Fitting a nanobody to a TfoX N-terminal domain protein

The starting design is a 118-residue nanobody, and the modelling cannot say with confidence how it sits on its target, a TfoX N-terminal domain-containing protein from Cellulomonas cellasea. Every structure and binding effect described here is computed, and none has been measured.

The target sequence, which may be one domain of the full protein: MTTVAQLRKAALDLPEVEEGTHFGMVSFSIRGRGFAAVTEDGAVQLHMDDQDAELGLAAHPTAERLVRMGRPIGIRVPLADVGGQALNGLVHAAWRSRAPKRLAERAD

The starting nanobody: QVQLVESGGGLVQAGGSLRLSCAASGSISRLFSIGWYRQAPGKERELVAAILSANGGPYYADSVKGRFTISRDNAKNTVYLQMNSLKPEDTAVYYCAARSLTRRSDYWGQGTQVTVSS

Backbone model:
């Protein structure tokens, strides 16, 4: 249902977001800190606070927790399984997890 | 900023029902999530139920699944927790809480007491 084009719009509408590639994946970053990346199988990997990740996992049954070196870093959600408004919320949560606190507060 | 005010708590017999309300002042469309936590004396606060403001399905703790229902009335800027088949172990102070899309801190209400007698 949701496309890479919709993901791109949601991410680039946020302050200071840059699009790039990371190991061949379309990715989005804020001041050099990656917060979203599209995998080859059509999912998006999203950095998130643990509390936001828990809620995202509960709300989206096909989402998976991302863990690196024993630390949760966020969630992974198939784009086909998430609607556009839900995607906007998840992308915003990912961005704020990596954005400077001062900048995140201005976006409110 | 958002202010949250809970109401609807009280004393109820086991097996009974209560509906809690959380009225929000301010726009709840700028929240990532809003939901209910509870804390019994001497225990840690626990998440009971939550909804994502952007069309997420509800979350429920295992201990309340099938008995509690969270819902939202956007016109009234209010979130409800319908609590059915109440048990003495549901006795706690229930807090409405929200996470902002833009802040890392939560908003919290003052809490409402729910007491379930056997």
């Amino acid at each position: 249902m949701t496309t890479v084009a919709q993901l791109r719009k949601a991410a680039l509408d946020l302050p200071e977001v840059e699009e790039g590639t990371h190991f061949g994946m379309v990715s989005f970053s804020i001041r050099g800190r990656g917060f979203a990346a599209v995998t080859e199988d059509g999912a998006v990997q999203l950095h998130m606070d643990d509390q936001d990740a828990e809620l995202g996992l509960a709300a989206h049954p096909t989402a998976e927790r991302l863990v690196r070196m024993g630390r949760p870093i966020g969630i992974r959600v198939p784009l086909a399984d998430v609607g556009g408004q839900a995607l906007n919320g998840l992308v915003h949560a990912a961005w704020r997890s990596r954005a400077p606190k001062r900048l995140a507060e201005r976006a409110d | 900023q958002v202010q949250l005010v809970e109401s609807g708590g009280g004393l109820v017999q086991a097996g009974g029902s209560l509906r809690l309300s959380c009225a929000a002042s301010g726009s709840i469309s700028r929240l990532f999530s809003i939901g209910w936590y509870r804390q019994a004396p001497g225990k840690e606060r626990e998440l009971v139920a939550a909804i994502l403001s952007a069309n997420g399905g509800p979350y429920y703790a295992d201990s309340v699944k099938g008995r509690f229902t969270i819902s939202r009335d956007n016109a009234k800027n209010t979130v409800y927790l319908q609590m059915n088949s109440l048990k003495p172990e549901d006795t706690a102070v229930y807090y409405c809480a929200a996470r902002s899309l833009t802040r890392r801190s939560d908003y919290w209400g003052q809490g409402t007491q729910v007491t379930v007698s056997s």

Residues are numbered sequentially along each chain, without an antibody numbering scheme. Each round mutates the nanobody and compares it with the parent sequence, meaning the best design so far.

Round 1. The mutations are glycine 56 to aspartate in the CDR2 loop and aspartate 106 to lysine in CDR3. Neither old residue has a known partner, since the parent's position is uncertain. The pair ranks worse and is dropped. The variant has no reliable placement either, so contacts cannot explain the difference.

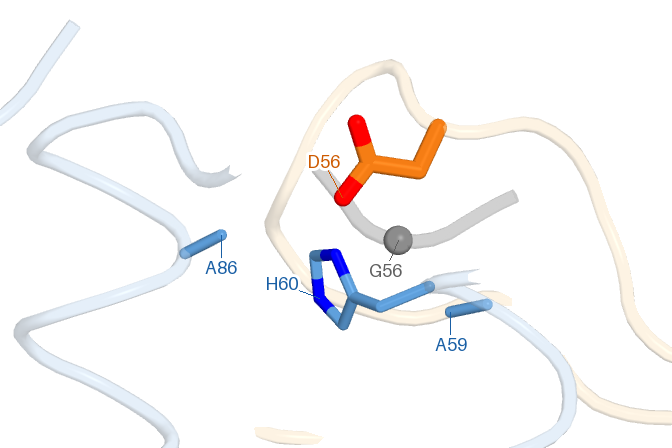
Glycine 56 to aspartate near target Ala59, His60 and Ala86, with the old side chain gray, the new one orange and target residues blue. Here and below, any dashes link polar atoms that lie close in one sampled model; a bond that most other predictions lack is treated as absent in the text.

Round 2. Phenylalanine 32 to asparagine in CDR1 comes with arginine 103 to glutamine in CDR3, again at positions with no assignable contacts. Computed binding goes down, and the parent stays. An aromatic ring and a positive charge are both gone, but with neither design firmly placed, the cause is unclear.

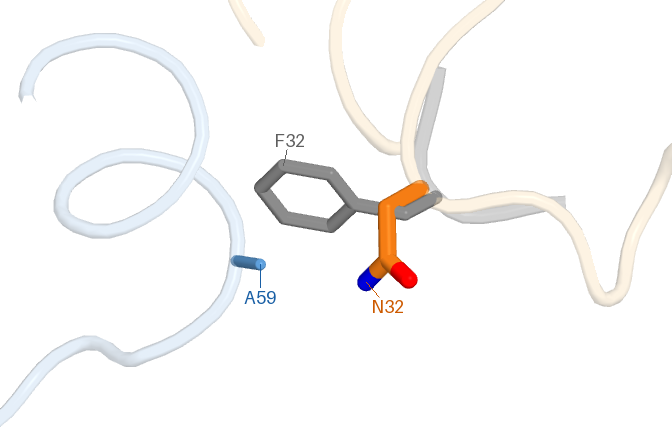
Phenylalanine 32 to asparagine near target Ala59, with the old binder superimposed on the new pose.

Round 3. Isoleucine 34 to methionine in CDR1 is paired with glycine 56 to aspartate, both on the still unplaced starting design. This is predicted to improve binding, and it becomes the parent sequence. The nanobody now has a defined position, with its Asp56 resting against target Ala59 and His60 and hydrogen bonding to the histidine. Met34 has no consistent target contact, though it may shape the loops from within. Asp56 was also part of round 1's loss, so the credit stays with the pair.

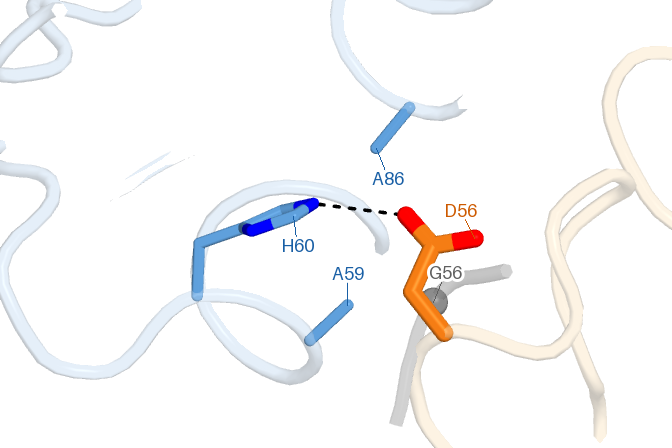
Glycine 56 to aspartate, shown with target Ala59, His60 and Ala86.

Round 4. The mutation is leucine 101 to arginine in CDR3, where the leucine lies against target His92 and forms a backbone hydrogen bond with it. The result is a large predicted loss, and the variant is discarded. It no longer docks in a dependable way. A long, charged side chain is probably a poor substitute for a compact hydrophobic one on this helix, which already carries the target's positive Arg96.

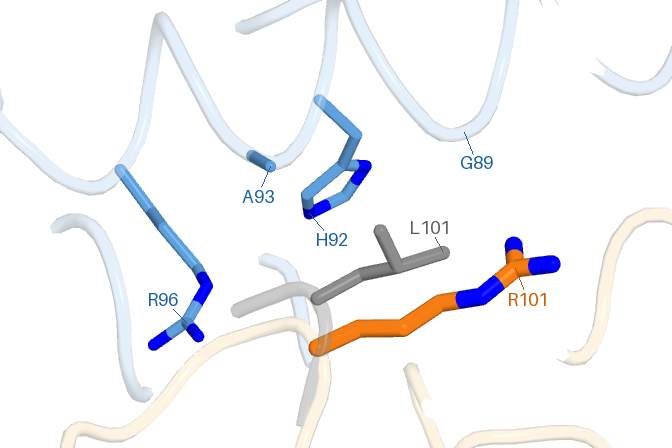
Leucine 101 to arginine beside target Gly89, His92, Ala93 and Arg96.

Round 5. CDR3 takes arginine 104 to tyrosine and tyrosine 107 to tryptophan. The arginine only grazes target Arg96, Ser97, Ala99 and Lys101, while the tyrosine has no lasting contact. The variant ranks far worse, so the parent stands. Its placement becomes uncertain. Bulky rings might disturb the loop, but such faint contacts explain little.

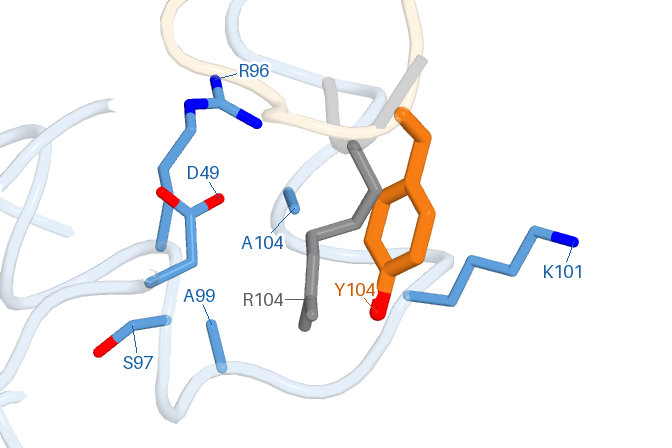
Arginine 104 to tyrosine among target Asp49, Arg96, Ser97, Ala99, Lys101 and Ala104.

Round 6. Next is tyrosine 59 to lysine in CDR2, where the ring leans on target Leu55 and Ala58. The mutation is predicted to impair binding severely and is not kept. No clear binding position survives. Those two target residues form a nonpolar patch on a helix, which a broad ring likely covers better than a flexible, charged chain.

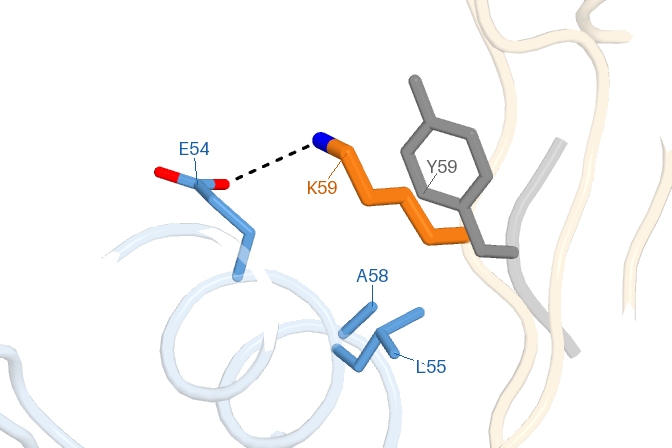
Tyrosine 59 to lysine next to target Glu54, Leu55 and Ala58.

Round 7. Serine 100 to threonine joins arginine 104 to leucine in CDR3. The serine has a backbone hydrogen bond to target Arg96, and the arginine brushes the target between Arg96 and Lys101. Computed binding goes down sharply, leaving the parent in place. The model can no longer position the nanobody. Both variants lacking Arg104 have fared badly, hinting that it matters more than its contacts suggest, though each carries a second mutation.

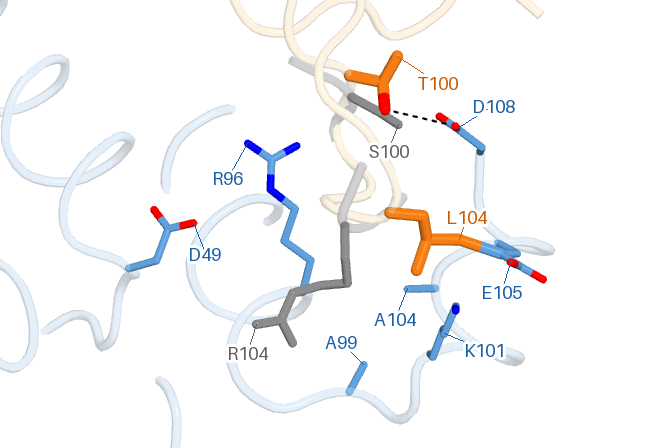
Arginine 104 to leucine and serine 100 to threonine, with target residues including Arg96, Ala99, Lys101 and Asp108.

Round 8. The CDR1 mutations are isoleucine 28 to valine and serine 33 to aspartate. The isoleucine has no regular partner, and the serine just reaches target Leu55. Together they bring a large predicted loss and are set aside. The docking is now unresolved. Asp33 may put an unwelcome negative charge near the target's nonpolar Leu55 and acidic Asp52, although Val28 could contribute too.

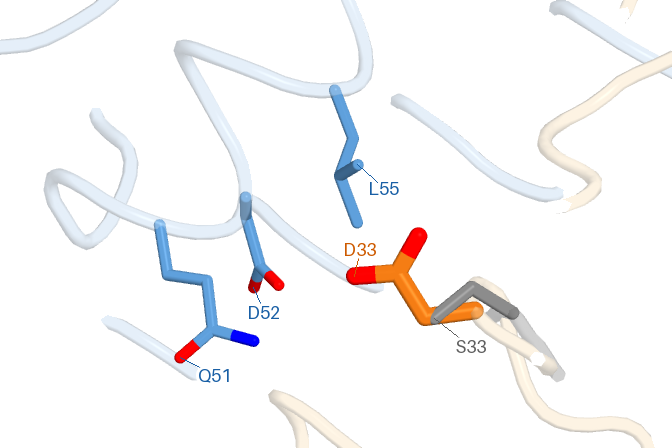
Serine 33 to aspartate near target Gln51, Asp52 and Leu55, with the variant overlaid on the parent's pose.

Round 9. Leucine 52 to isoleucine alters a CDR2 side chain that sits against target Leu55 and Ala59. This is predicted to diminish binding greatly, and the leucine stays. The variant finds no convincing position. The two amino acids are isomers of similar hydrophobicity, so shape is the likely issue: isoleucine branches closer to the backbone, which may spoil the fit or strain the loop.

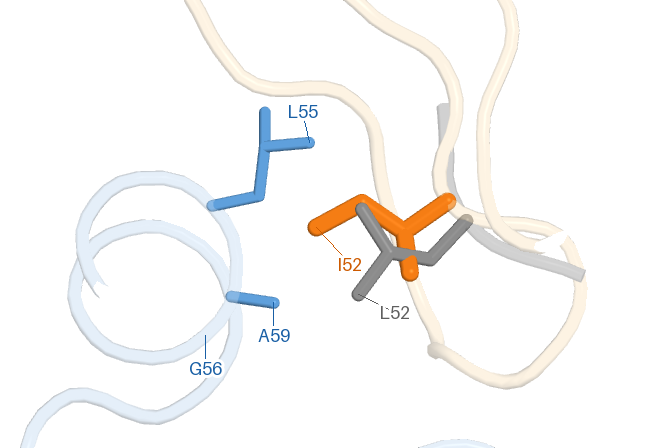
Leucine 52 to isoleucine facing target Leu55, Gly56 and Ala59.

Round 10. Phenylalanine 32 to arginine is combined with arginine 99 to alanine in CDR3. The phenylalanine nestles among target Asp52, Leu55, Gly89, Leu90 and Ala93. The arginine forms salt bridges with target Asp49 and Asp52 and hydrogen bonds to Gln51, despite lying near the like-charged Arg96. The combination ranks far worse and is rejected. It has no trustworthy placement. Charging a largely nonpolar niche or removing the salt bridges could each account for that.

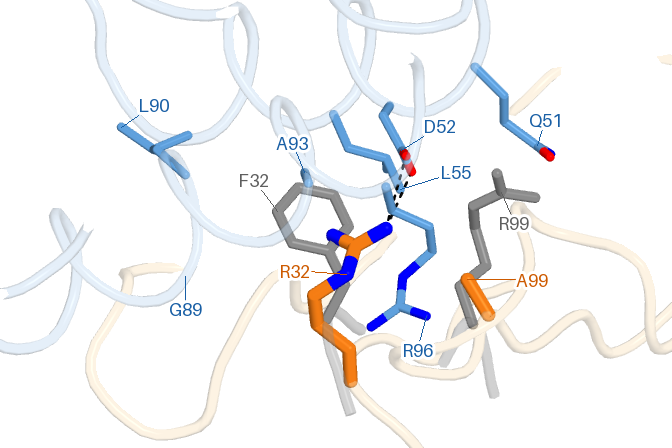
Phenylalanine 32 to arginine and arginine 99 to alanine, with target residues including Gln51, Asp52, Leu55, Leu90 and Arg96.

Round 11. Serine 100 to threonine returns, alongside leucine 101 to glutamine. The old residues make backbone hydrogen bonds to target Arg96 and His92 respectively, and the leucine also presses on the histidine. Computed binding goes down steeply, and the parent is retained. The arrangement is again undefined. As in round 4, a polar residue replaces Leu101, consistent with a need for hydrophobic packing there, but the threonine cannot be ruled out.

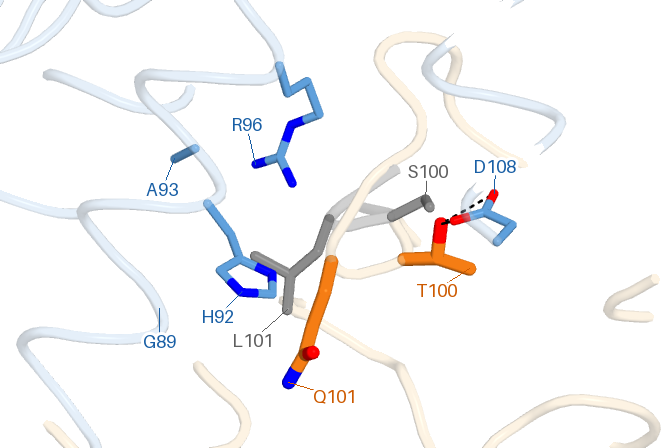
Leucine 101 to glutamine and serine 100 to threonine near target Gly89, His92, Ala93, Arg96 and Asp108.

Round 12. The mutation is glycine 57 to serine in CDR2, where the glycine only skims target Ala59. It is predicted to boost binding and is carried forward. Ser57 now rests on Ala59, and the wider interface shifts. Nanobody Leu47 meets target Gln51, Thr102 meets target Trp95, and Leu101 gains a backbone hydrogen bond to target Arg96. In exchange, nanobody Phe32 loses target Leu55 and Leu90, and Asp56 loses Ala59. Serine probably helps by filling a small gap and stiffening a glycine-containing loop.

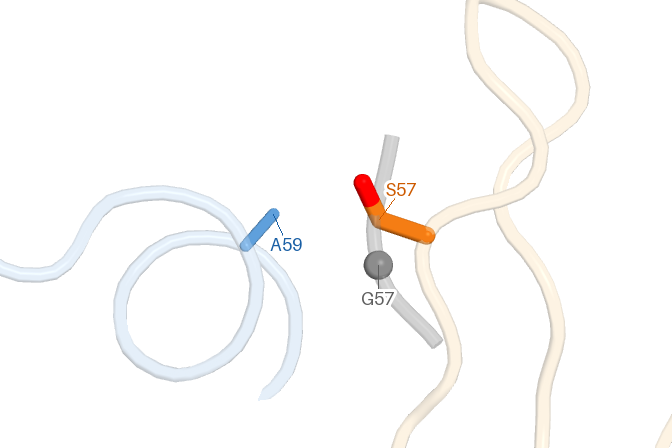
Glycine 57 to serine beside target Ala59.

Round 13. Leucine 52 to threonine comes with arginine 99 to leucine. The old leucine contacts target Leu55, while the arginine pairs with target Asp49 and Asp52 and lies along Gln51. A large predicted loss follows, so neither is adopted. The nanobody lacks a well-defined position. Threonine branches early, like round 9's isoleucine, and leucine cannot form salt bridges, so either mutation may be responsible.

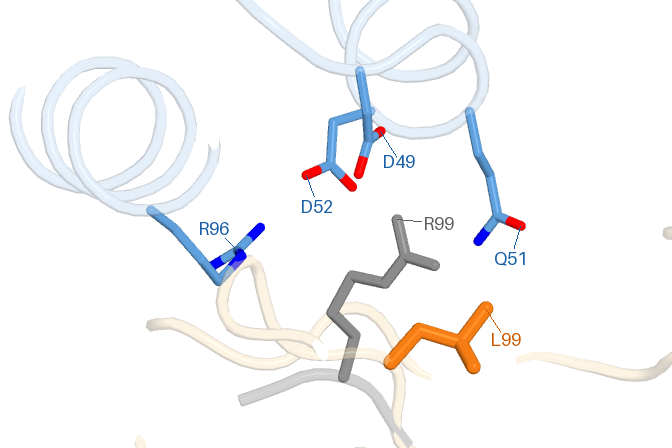
Arginine 99 to leucine near target Asp49, Gln51, Asp52 and Arg96, with the variant overlaid on the parent's pose.

Round 14. Tyrosine 107 to histidine changes a CDR3 residue with no persistent target contact. The variant ranks worse, and the tyrosine remains. His107 has no steady partner either. Elsewhere, nanobody Thr102 gains a hydrogen bond to target Asp108, while Arg103 loses its salt bridge to target Glu105. The effect appears indirect, perhaps through the way the ring supports the loop.

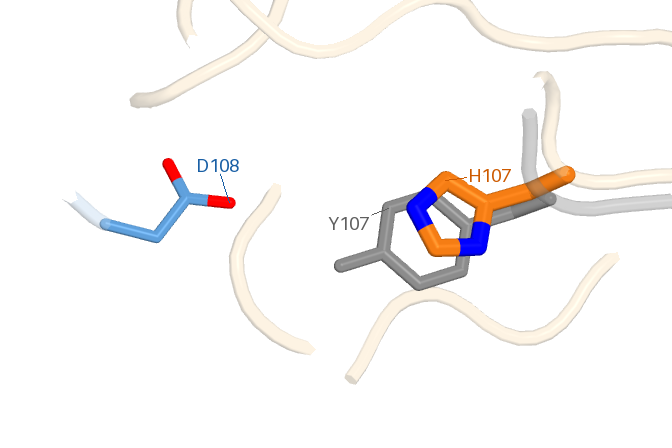
Tyrosine 107 to histidine, shown with target Asp108.

Round 15. Asparagine 55 to aspartate in CDR2 is paired with aspartate 106 to lysine. The asparagine lightly touches target His60 and Ala86, and the aspartate has no stable contact. Computed binding goes up substantially, making this the parent sequence. Asp55 only grazes Ala86, but Lys106 hydrogen bonds to target Gln51, which nanobody Tyr37 now also rests against. Nanobody Arg104 settles on target Arg96 and forms a backbone-to-backbone hydrogen bond with target Ala104, while Thr102 loses target Ala107. Lysine plausibly suits the acidic surroundings of Gln51, though the mutations are not tested apart. Lys106 and Asp56 lost together in round 1, so the surrounding sequence seems to matter.

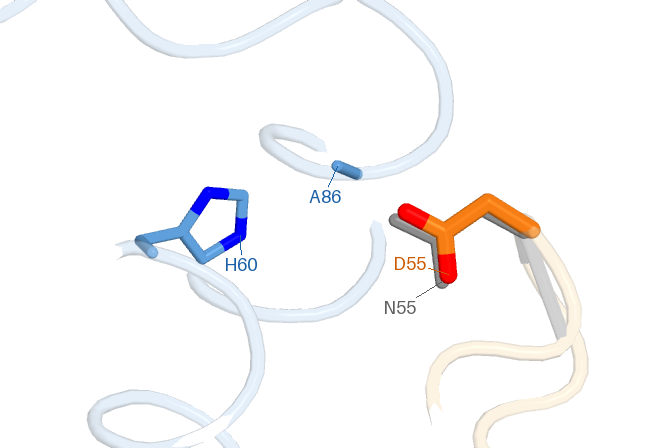
Asparagine 55 to aspartate near target His60 and Ala86.

Round 16. Serine 100 to valine replaces a residue that now hydrogen bonds to target Asp108, as well as to Arg96 through the backbone. Predicted binding is about unchanged, and the parent is kept. Val100 preserves the backbone bond, but both it and nanobody Tyr107 lack the parent's hydrogen bonds to Asp108. Those bonds therefore look dispensable. Tolerance of valine also casts doubt on threonine as the cause in rounds 7 and 11, although the parent was different.

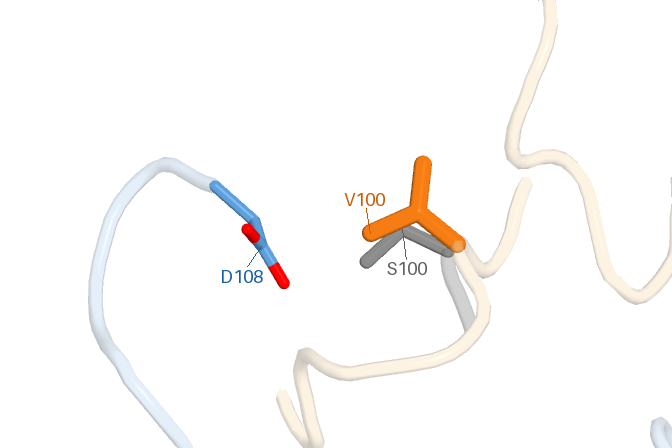
Serine 100 to valine beside target Asp108.

Round 17. Alanine 50 to glutamine in CDR2 accompanies arginine 103 to tyrosine. The alanine tucks against target Leu55, and the arginine forms a salt bridge with target Glu105. The pair is predicted to impair binding heavily and is dropped. The variant cannot be placed reliably. Glutamine may crowd a tight nonpolar contact and tyrosine gives up the charge pairing, but their effects cannot be separated.

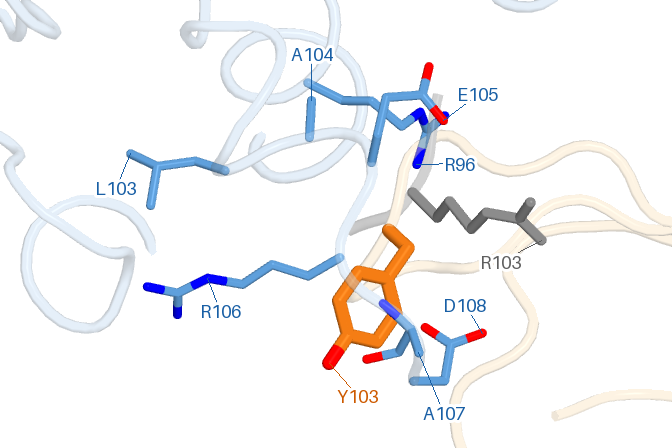
Arginine 103 to tyrosine near target Arg96 and residues Leu103 through Asp108, with the variant overlaid on the parent's pose.

The best design overall comes from round 15. It carries Met34, Asp55, Asp56, Ser57 and Lys106, ranks far better than the start and has a confidently predicted interface.

Its sequence: QVQLVESGGGLVQAGGSLRLSCAASGSISRLFSMGWYRQAPGKERELVAAILSADDSPYYADSVKGRFTISRDNAKNTVYLQMNSLKPEDTAVYYCAARSLTRRSKYWGQGTQVTVSS

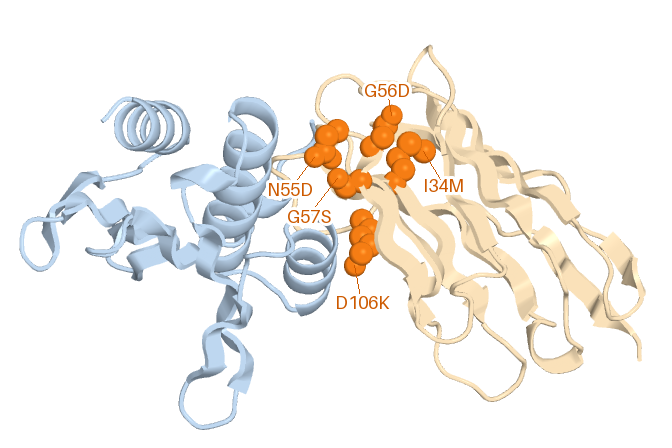
The whole final complex, with the target pale blue, the nanobody pale orange and side chains that differ from the start as orange spheres.

On the target helix bearing Leu55, Ala58 and Ala59, the predictions favor closely fitted, uncharged side chains. The nanobody supplies a small Ala50, a leucine at 52, a small Ser57 and an aromatic Tyr59. Its Phe32 reaches across to target Gly89 and Ala93, and its hydrophobic Leu101 and neighboring Thr102 cover target His92 and Trp95.

Around that core, the predictions favor positive charges facing the target's acids: Arg99 for Asp49 and Asp52, and Arg103 for Glu105. Nanobody Lys106 and Tyr37 hydrogen bond to target Gln51, while Arg104 bonds to the target backbone at Arg96, Ala99 and Ala104. The case for these arginines and Lys106 rests on modelled contacts and paired mutations, so it is less direct. Position 100 accepts serine or valine, both of which keep its backbone bond to target Arg96.

The single mutations give the clearest guide to what to avoid: lysine at nanobody position 59, arginine at 101, isoleucine at 52 and, less severely, histidine at 107. The paired ones also argue against a polar residue at 32, an acid at 33, a bulky polar residue at 50 and removing the arginines at 99, 103 or 104.